Mutating a minibinder against a Lachnospiraceae site-specific integrase

Target, a site-specific integrase from Lachnospiraceae (possibly a single domain): MNSVSPIKSREKVREICKFLKLTNERNFILFMLGIYSGLRVSDILKLKAKDVTGKSHFILKEGKTGKTQKLIICDELKKELKWYCKNMMPDDYIIPSRVTKEGRKKPITRQRAFQILKEVAIEFEEDNIACHSMRKTFGYHYYKNTGDIATLQKIFNHSTPRETLIYIGIEQAEKDKAMKKFKY

Starting minibinder: MSDELEVLLDEYGEEMEKSPEFSELYSGQTTIIFEMVKKGTPLSEVIKTVRTFISMFISTVKEAKAKQ

Backbone model:
């Protein structure tokens, strides 16, 4: 089975954010984008300062599906992006590679993003963290907060709600709990 | 320094992106790097190891492509 797990503990998510913010602000922003937007890493890496500065939504064409997504930038993420991007030029990548000294002209690679998440996995002893872990973590907590599987199905471009529930790691017991409370 | 290590790790990711068929080597080497960091290995040793791993990765890729 090749499943990647969401980070189900809210406290663990906060601890990871704290660790990354203290050790590397760029990598912190990568993680925040992943867990607050549900975007794929490949689409996050394409983002430029102009795509988020003064914006209420991410508007992007997903590389994998070709579909245009319009996703709200929540207040917590907007605050972090405002401070992080304050000295960036409009065409600067928001997750830039530091290899060149001429500014933010290219993003980090997907492989470097994997490496960043592996660092987190080792530091926090979380064996199943990978790039999709951020997307699954977003979905898991969104669903736990709202119960809104239909929106997640659309964001993830899944054919059925069941595909989405499986993807975000919802256990049978939670499904049963939700149905027990149902009434007209 | 911390900035030097991050530049090297970004560089390694760029080398890996060029040759994704060597992902197992990259994965094994990055595991070693991050375990060293977690254990508190002096930064100078970590940097030296990363530089060695990048060099070995590039050589391995070059040799494999020359045989094709």
């Amino acid at each position: 089975m090749n499943s990647v797990s969401p980070i189900k503990s809210r406290e663990k998510v906060r601890e990871i954010c704290k660790f990354l913010k203290l050790t590397n602000e760029r990598n912190f922003i990568l993680f925040m984008l992943g867990i607050y937007s549900g975007l794929r890493v490949s689409d996050i890496l394409k983002l430029k300062a102009k795509d988020v500065t003064g914006k209420s939504h991410f508007i992007l064409k997903e590389g994998k599906t070709g579909k245009t997504q319009k996703l709200i930038i929540c207040d917590e993420l907007k605050k972090e992006l405002k401070w992080y991007c304050k000295n960036m030029m409009p065409d600067d990548y928001i997750i830039p590679s530091r290899v060149t000294k001429e500014g933010r002209k290219k993003p980090i690679t997907r492989q470097r993003a994997f490496q960043i998440l592996k660092e987190v996995a080792i530091e926090f002893e979380e064996d199943n963290i990978a790039c999709h872990s951020m997307r699954k973590t977003f979905g898991y907590h969104y669903y736990k907060n709202t119960g809104d599987i239909a929106t997640l199905q659309k964001i993830f471009n899944h054919s059925t709600p069941r595909e989405t529930l499986i993807y975000i790691g919802i256990e049978q017991a939670e499904k049963d709990k939700a149905m027990k409370k149902f009434k007209y | 320094m911390s900035d030097e290590l991050e530049v090297l790790l970004d560089e390694y990711g760029e080398e890996m992106e060029k040759s994704p068929e060597f992902s197992e080597l990259y994965s094994g080497q990055t595991t070693i790097i991050f375990e060293m960091v977690k254990k508190g290995t002096p930064l100078s040793e970590v940097i030296k190891t990363v530089r060695t791993f990048i060099s070995m990765f590039i050589s391995t890729v070059k040799e494999a492509k020359a045989k094709q």

All structures and effects on binding described here are computer predictions, not laboratory measurements.

Step 1. Tyr26Leu alters the binder's second helix, where the tyrosine lies against target Gln111 and hydrogen-bonds to that residue's backbone and to Gln115. The predicted effect is neutral, so the starting design remains the current lead. Leucine cannot make those bonds, but it rests against target Phe114 and Gln115, which may compensate.

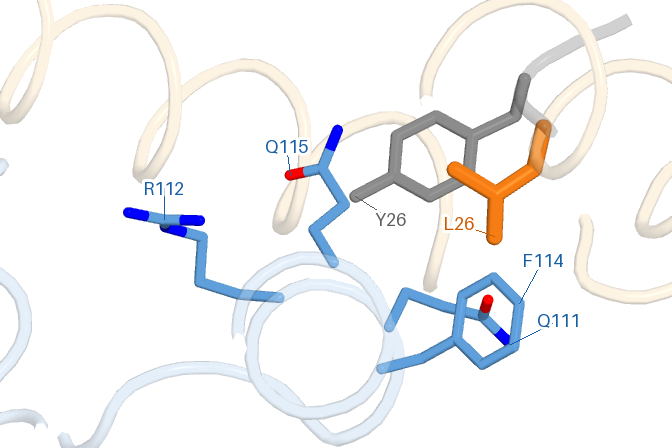
Tyr26Leu near target Gln111, Phe114 and Gln115, with the old side chain gray, the new one orange and target residues blue. Only one of the repeated predictions is pictured each time, with dashes for its possible hydrogen bonds; the discussion ignores those that don't recur across predictions.

Step 2. Val7Ala + Asp10Trp changes the first helix. Val7 touches target Arg98, while Asp10 forms salt bridges with target Arg26 and Arg112 and hydrogen-bonds to the Arg98 backbone. The result is a large predicted loss, and the pair is dropped. No reliable binding pose emerges. Replacing a small acid between two arginines with a bulky, uncharged ring is a plausible cause, though neither mutation is tested alone.

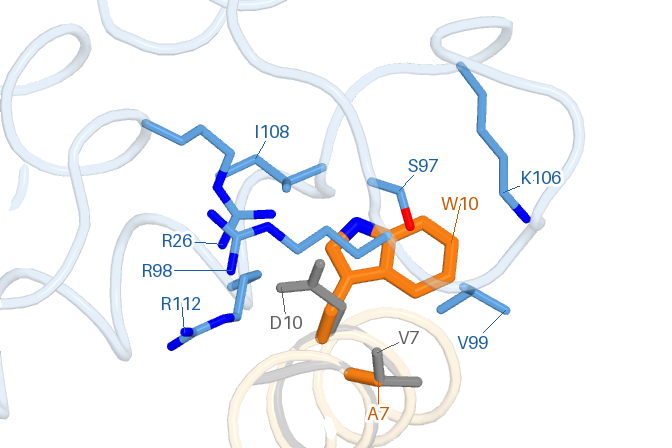
Val7Ala + Asp10Trp overlaid on the lead's pose, near target Arg26, Arg98 and Arg112.

Step 3. Leu9Glu + Phe34Gln replaces two hydrophobic residues. Leu9, in the first helix, contacts target Arg112 and Gln115, and Phe34, in the second, covers target Gln115, Lys118, Glu119 and Ile122. The predicted effect is strongly negative, and the lead stands. The model cannot place this variant with confidence. Polar side chains probably cover this target helix poorly, but the two contributions cannot be separated.

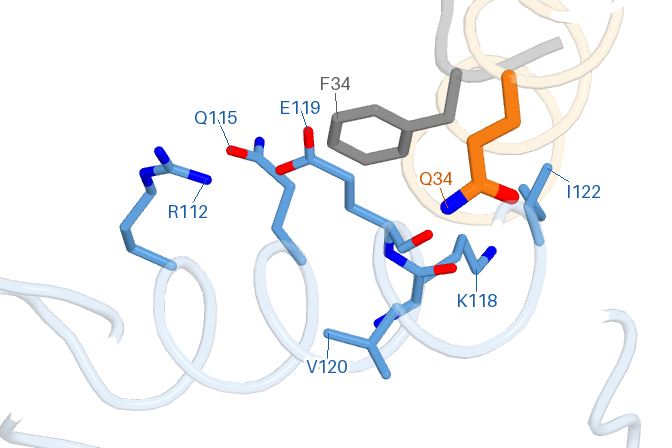
Phe34Gln overlaid on the lead's pose, near target Gln115, Lys118, Glu119 and Ile122.

Step 4. Thr30Ser removes a methyl group from a second-helix residue that touches target Gln115 and hydrogen-bonds to Lys118. This brings a predicted gain and becomes the current lead. Ser30 hydrogen-bonds to Gln115 instead, and binder Thr31 now meets target Ile122, although a few contacts elsewhere disappear. The smaller side chain may let the helix settle more comfortably.

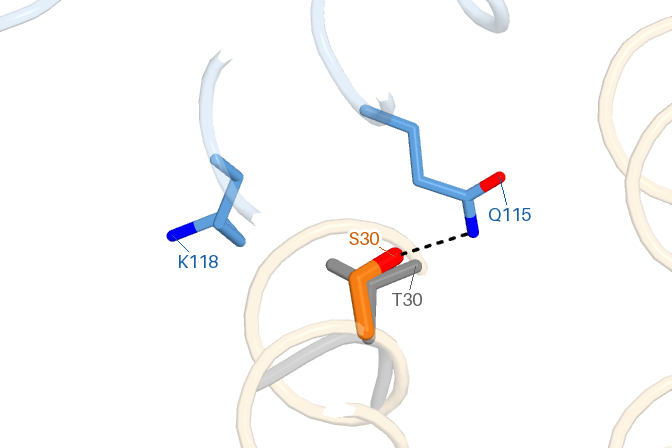
Thr30Ser beside target Gln115 and Lys118.

Step 5. Leu9Met puts a longer, unbranched side chain where leucine now touches only target Arg112. The predicted effect is negative, so leucine stays. Methionine reaches both Arg112 and Gln115, but binder Ser30 no longer rests against Gln115. The two may compete for space, and a flexible methionine may also cost more to hold still.

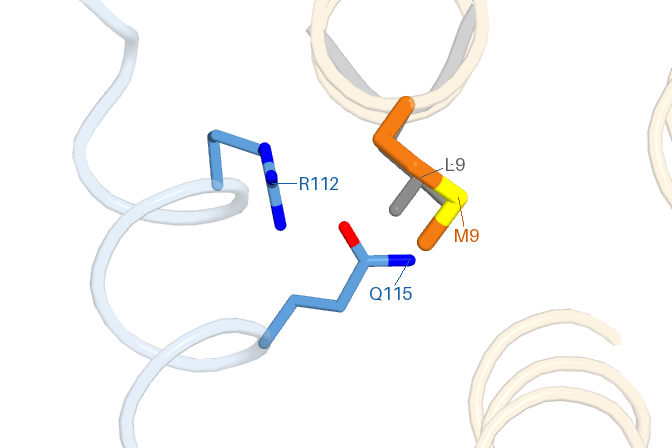
Leu9Met beside target Arg112 and Gln115.

Step 6. Met16Arg adds a positive charge to the first helix, where methionine lies against target Gln111. A large predicted loss follows, and the mutation is discarded. The binder's placement becomes uncertain. Arginine may be too long for this spot, and its charge may sit badly on a surface already rich in arginines.

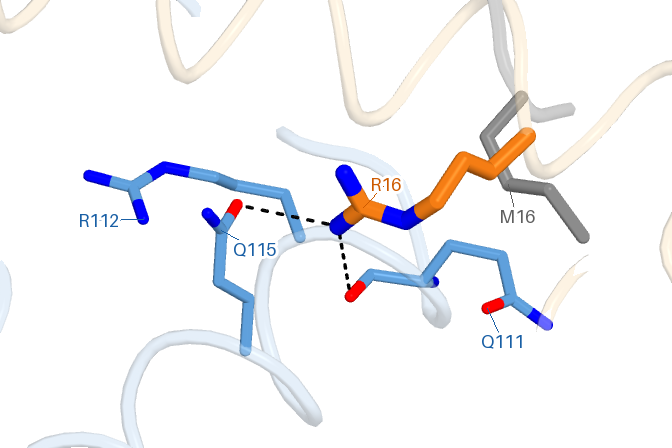
Met16Arg near target Gln111, Arg112 and Gln115.

Step 7. Glu17Tyr swaps an acid for an aromatic ring at a first-helix position touching target Thr109. The predicted effect is strongly negative, and Glu17 is retained. Tyrosine keeps that contact and adds target Gln111, while binder Thr31 loses Ile122. These shifts hardly explain such a drop, though removing negative charge near target Arg110 could contribute.

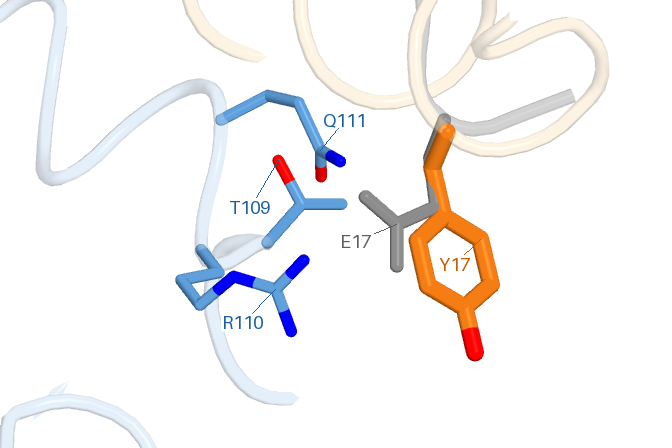
Glu17Tyr beside target Thr109, Arg110 and Gln111.

Step 8. Glu6Asn + Leu9Gln places two amides in the first helix. Glu6 forms salt bridges with target Arg26 and Arg112, hydrogen-bonds to Asn24, touches Arg98 and lies near the like-charged Glu119. Leu9 rests on Arg112. Together the mutations give a large predicted loss and are set aside. Asn6 keeps only Arg98, Gln9 scarcely reaches Arg112, and binder Tyr26 and Ser30 lose their hydrogen bonds to target Gln115. Lost charge, lost hydrophobic contact or both could be responsible.

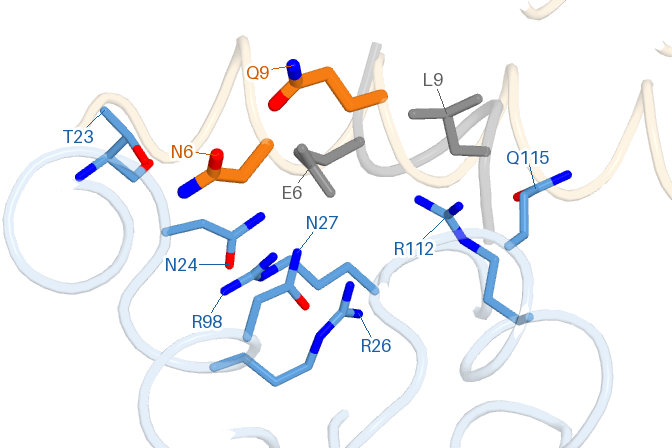
Glu6Asn + Leu9Gln near target Asn24, Arg26, Arg98 and Arg112.

Step 9. Val7Ile adds one carbon to the first-helix residue lying against target Arg98. Predicted binding is essentially unchanged, and the lead keeps valine. Isoleucine makes the same contact while binder Glu6 loses its packing against Arg98, so the extra bulk seems to add nothing.

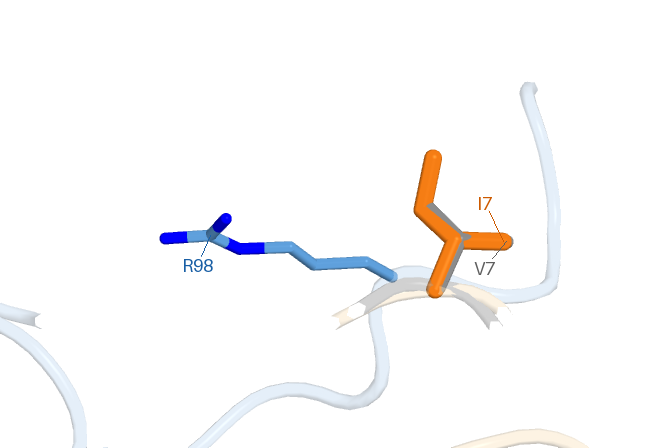
Val7Ile beside target Arg98.

Step 10. Asp10Glu lengthens the acid that pairs with target Arg26 and Arg112 and bonds to the Arg98 backbone. The outcome is a predicted loss, so aspartate stays. Glutamate keeps the Arg26 and backbone interactions and adds contacts with target Ser97 and Ile108, but it merely touches Arg112, without the salt bridge. Binder Glu14 also loses target Ser97 and Val99. The site appears to need the right reach as well as the right charge.

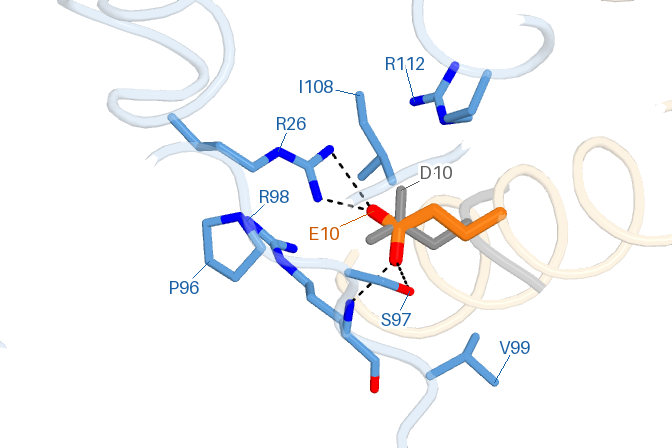
Asp10Glu among target Arg26, Ser97, Arg98, Ile108 and Arg112.

Step 11. Glu11Trp introduces a large ring at a first-helix position that only grazes target Val99. The predicted effect is neutral, and the mutation is not carried forward. Tryptophan is just as marginal a contact, suggesting that this position lies at the interface's edge.

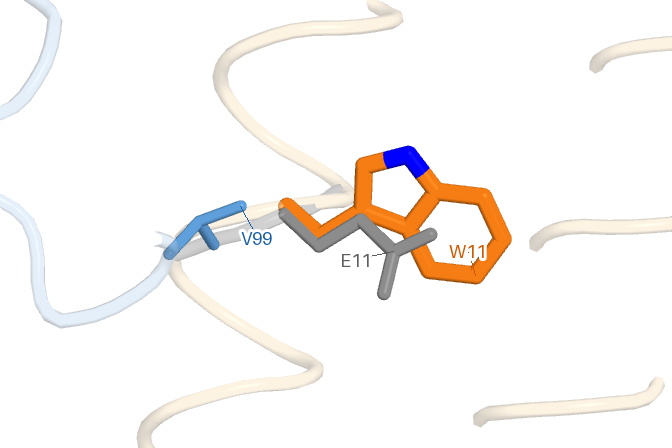
Glu11Trp near target Val99.

Step 12. Glu11Tyr + Val61Ala combines a different ring at that position with a smaller residue in the third helix, where Val61 has no stable target contact. The predicted effect is positive, and both mutations enter the current lead. Tyr11 still only brushes target Val99, and Ala61 makes no lasting contact. The interface does not explain the gain, and neither mutation can be credited alone.

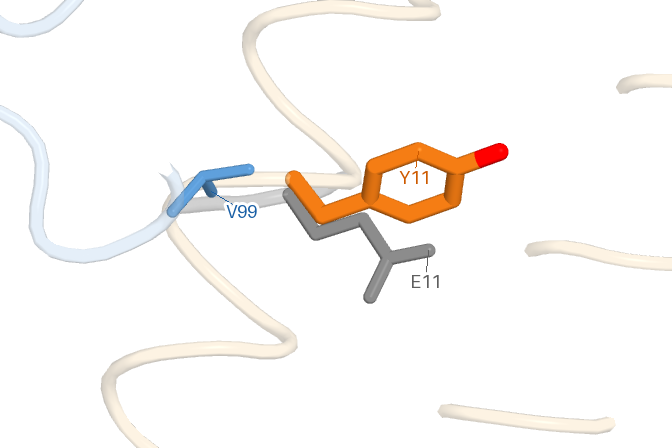
Glu11Tyr near target Val99.

Step 13. Tyr26Leu returns in the current lead, where the tyrosine lies against target Gln111 and Gln115 and hydrogen-bonds to the latter. This time there is a predicted loss, and tyrosine is kept. Leucine touches only Gln111, without the Phe114 and Gln115 contacts of step 1, and binder Ser30 loses its packing against Gln115. The same mutation can fare differently as the surrounding design changes, here perhaps because little makes up for the missing ring.

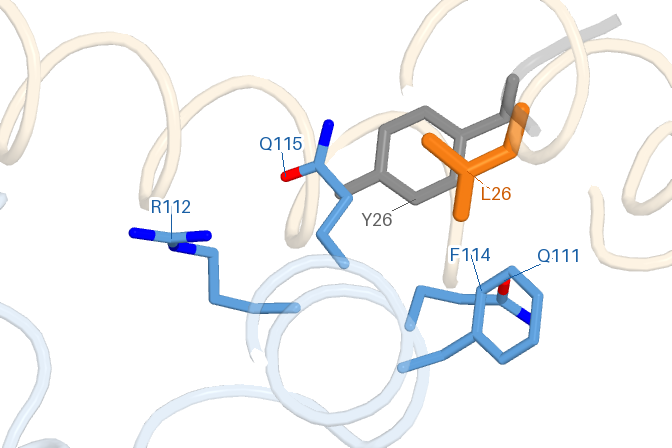
Tyr26Leu near target Gln111, Phe114 and Gln115.

Step 14. Met16Ala trims the side chain facing target Gln111 to a methyl group. A predicted gain makes this the current lead. Alanine still touches Gln111, binder Ser27 and Thr31 gain hydrogen bonds to target Gln115, and binder Lys38 pairs with target Glu123. Meanwhile, binder Glu6 loses its salt bridges to Arg26 and Arg112, and Tyr26 its bond to Gln115. Read alongside Met16Arg, this suggests that a small residue here lets the binder seat better.

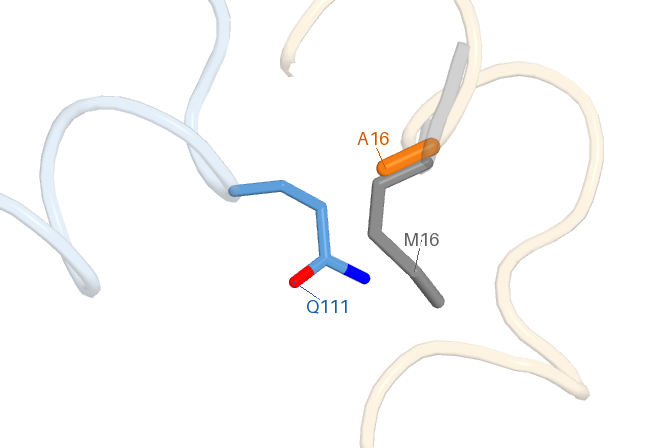
Met16Ala beside target Gln111.

Step 15. Phe22Leu changes a binder loop residue with no stable target contact. The predicted effect is negative, so Phe22 remains. Leucine makes no lasting contact either. The interface offers no explanation, but the ring may help hold the binder's own helices in position.

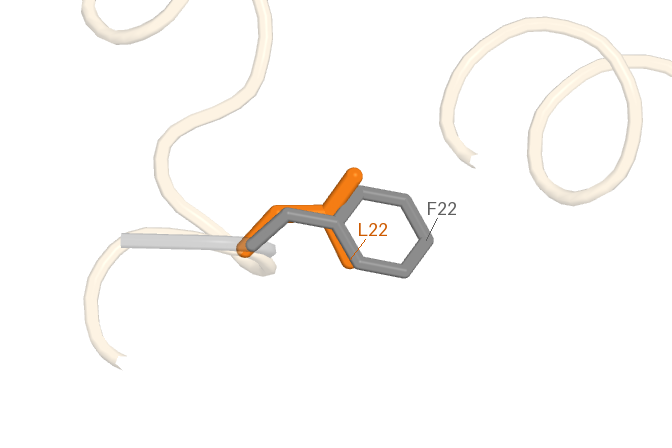
Phe22Leu, with no target residue close enough to show.

Step 16. Tyr12Leu + Ser55Glu alters the first and third helices at positions that do not consistently touch the target. The pair produces a large predicted loss and is not kept. Neither new residue engages the target. Binder Glu6 trades its salt bridge with target Arg98 for bridges with Arg26 and Arg112, and binder Ser27 loses its bond to Gln115. One or both mutations may disturb the binder's fold, though the contacts leave the cause unclear.

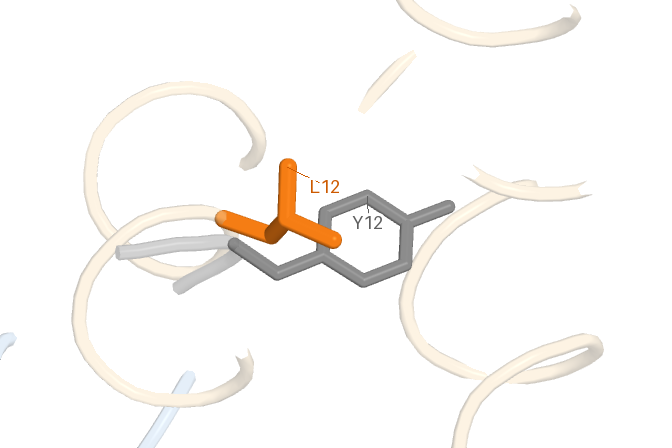
Tyr12Leu, with no target residue close enough to show.

The best design is the lead from step 14, carrying Glu11Tyr + Met16Ala + Thr30Ser + Val61Ala. It shows a large predicted gain over the start and has a confidently modelled interface.

Final minibinder: MSDELEVLLDYYGEEAEKSPEFSELYSGQSTIIFEMVKKGTPLSEVIKTVRTFISMFISTAKEAKAKQ

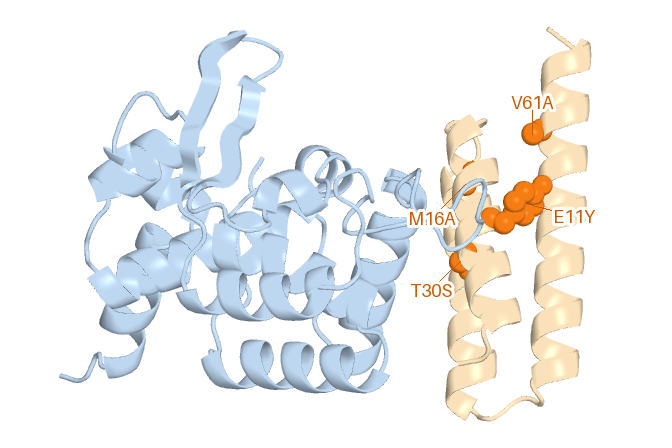
The final complex, with the target pale blue, the binder pale orange and the side chains that differ from the start as orange spheres.

The predictions favor a binder whose first helix brings acids to the target's basic surface. Binder position 10 suits a short aspartate bridging target Arg26 and Arg112. Binder Glu14 pairs with target Lys106 and bonds to Ser97, Glu17 meets Thr109 and the Gln111 backbone, and Glu6 pairs with Arg98, though its partners vary between designs. Valine or isoleucine at position 7 covers target Arg98, leucine at 9 fits against Arg112, and a small alanine at 16 suits Gln111.

On the second helix, the predictions favor tyrosine at 26 and small hydroxyl side chains facing target Gln115 and Lys118, with serine preferred to threonine at 30. Binder Ser27 and Thr31 supply hydrogen bonds there, Phe34 covers target Glu119 and Ile122, and Lys38 pairs with Glu123.

The models disfavor longer side chains at binder positions 9 and 10, arginine at 16 and tyrosine at 17. They also warn against polar replacements at 9 and 34, though these appear only in paired mutations. Finally, residues away from the target deserve care, since replacing Phe22, or Tyr12 and Ser55 together, weakens predicted binding.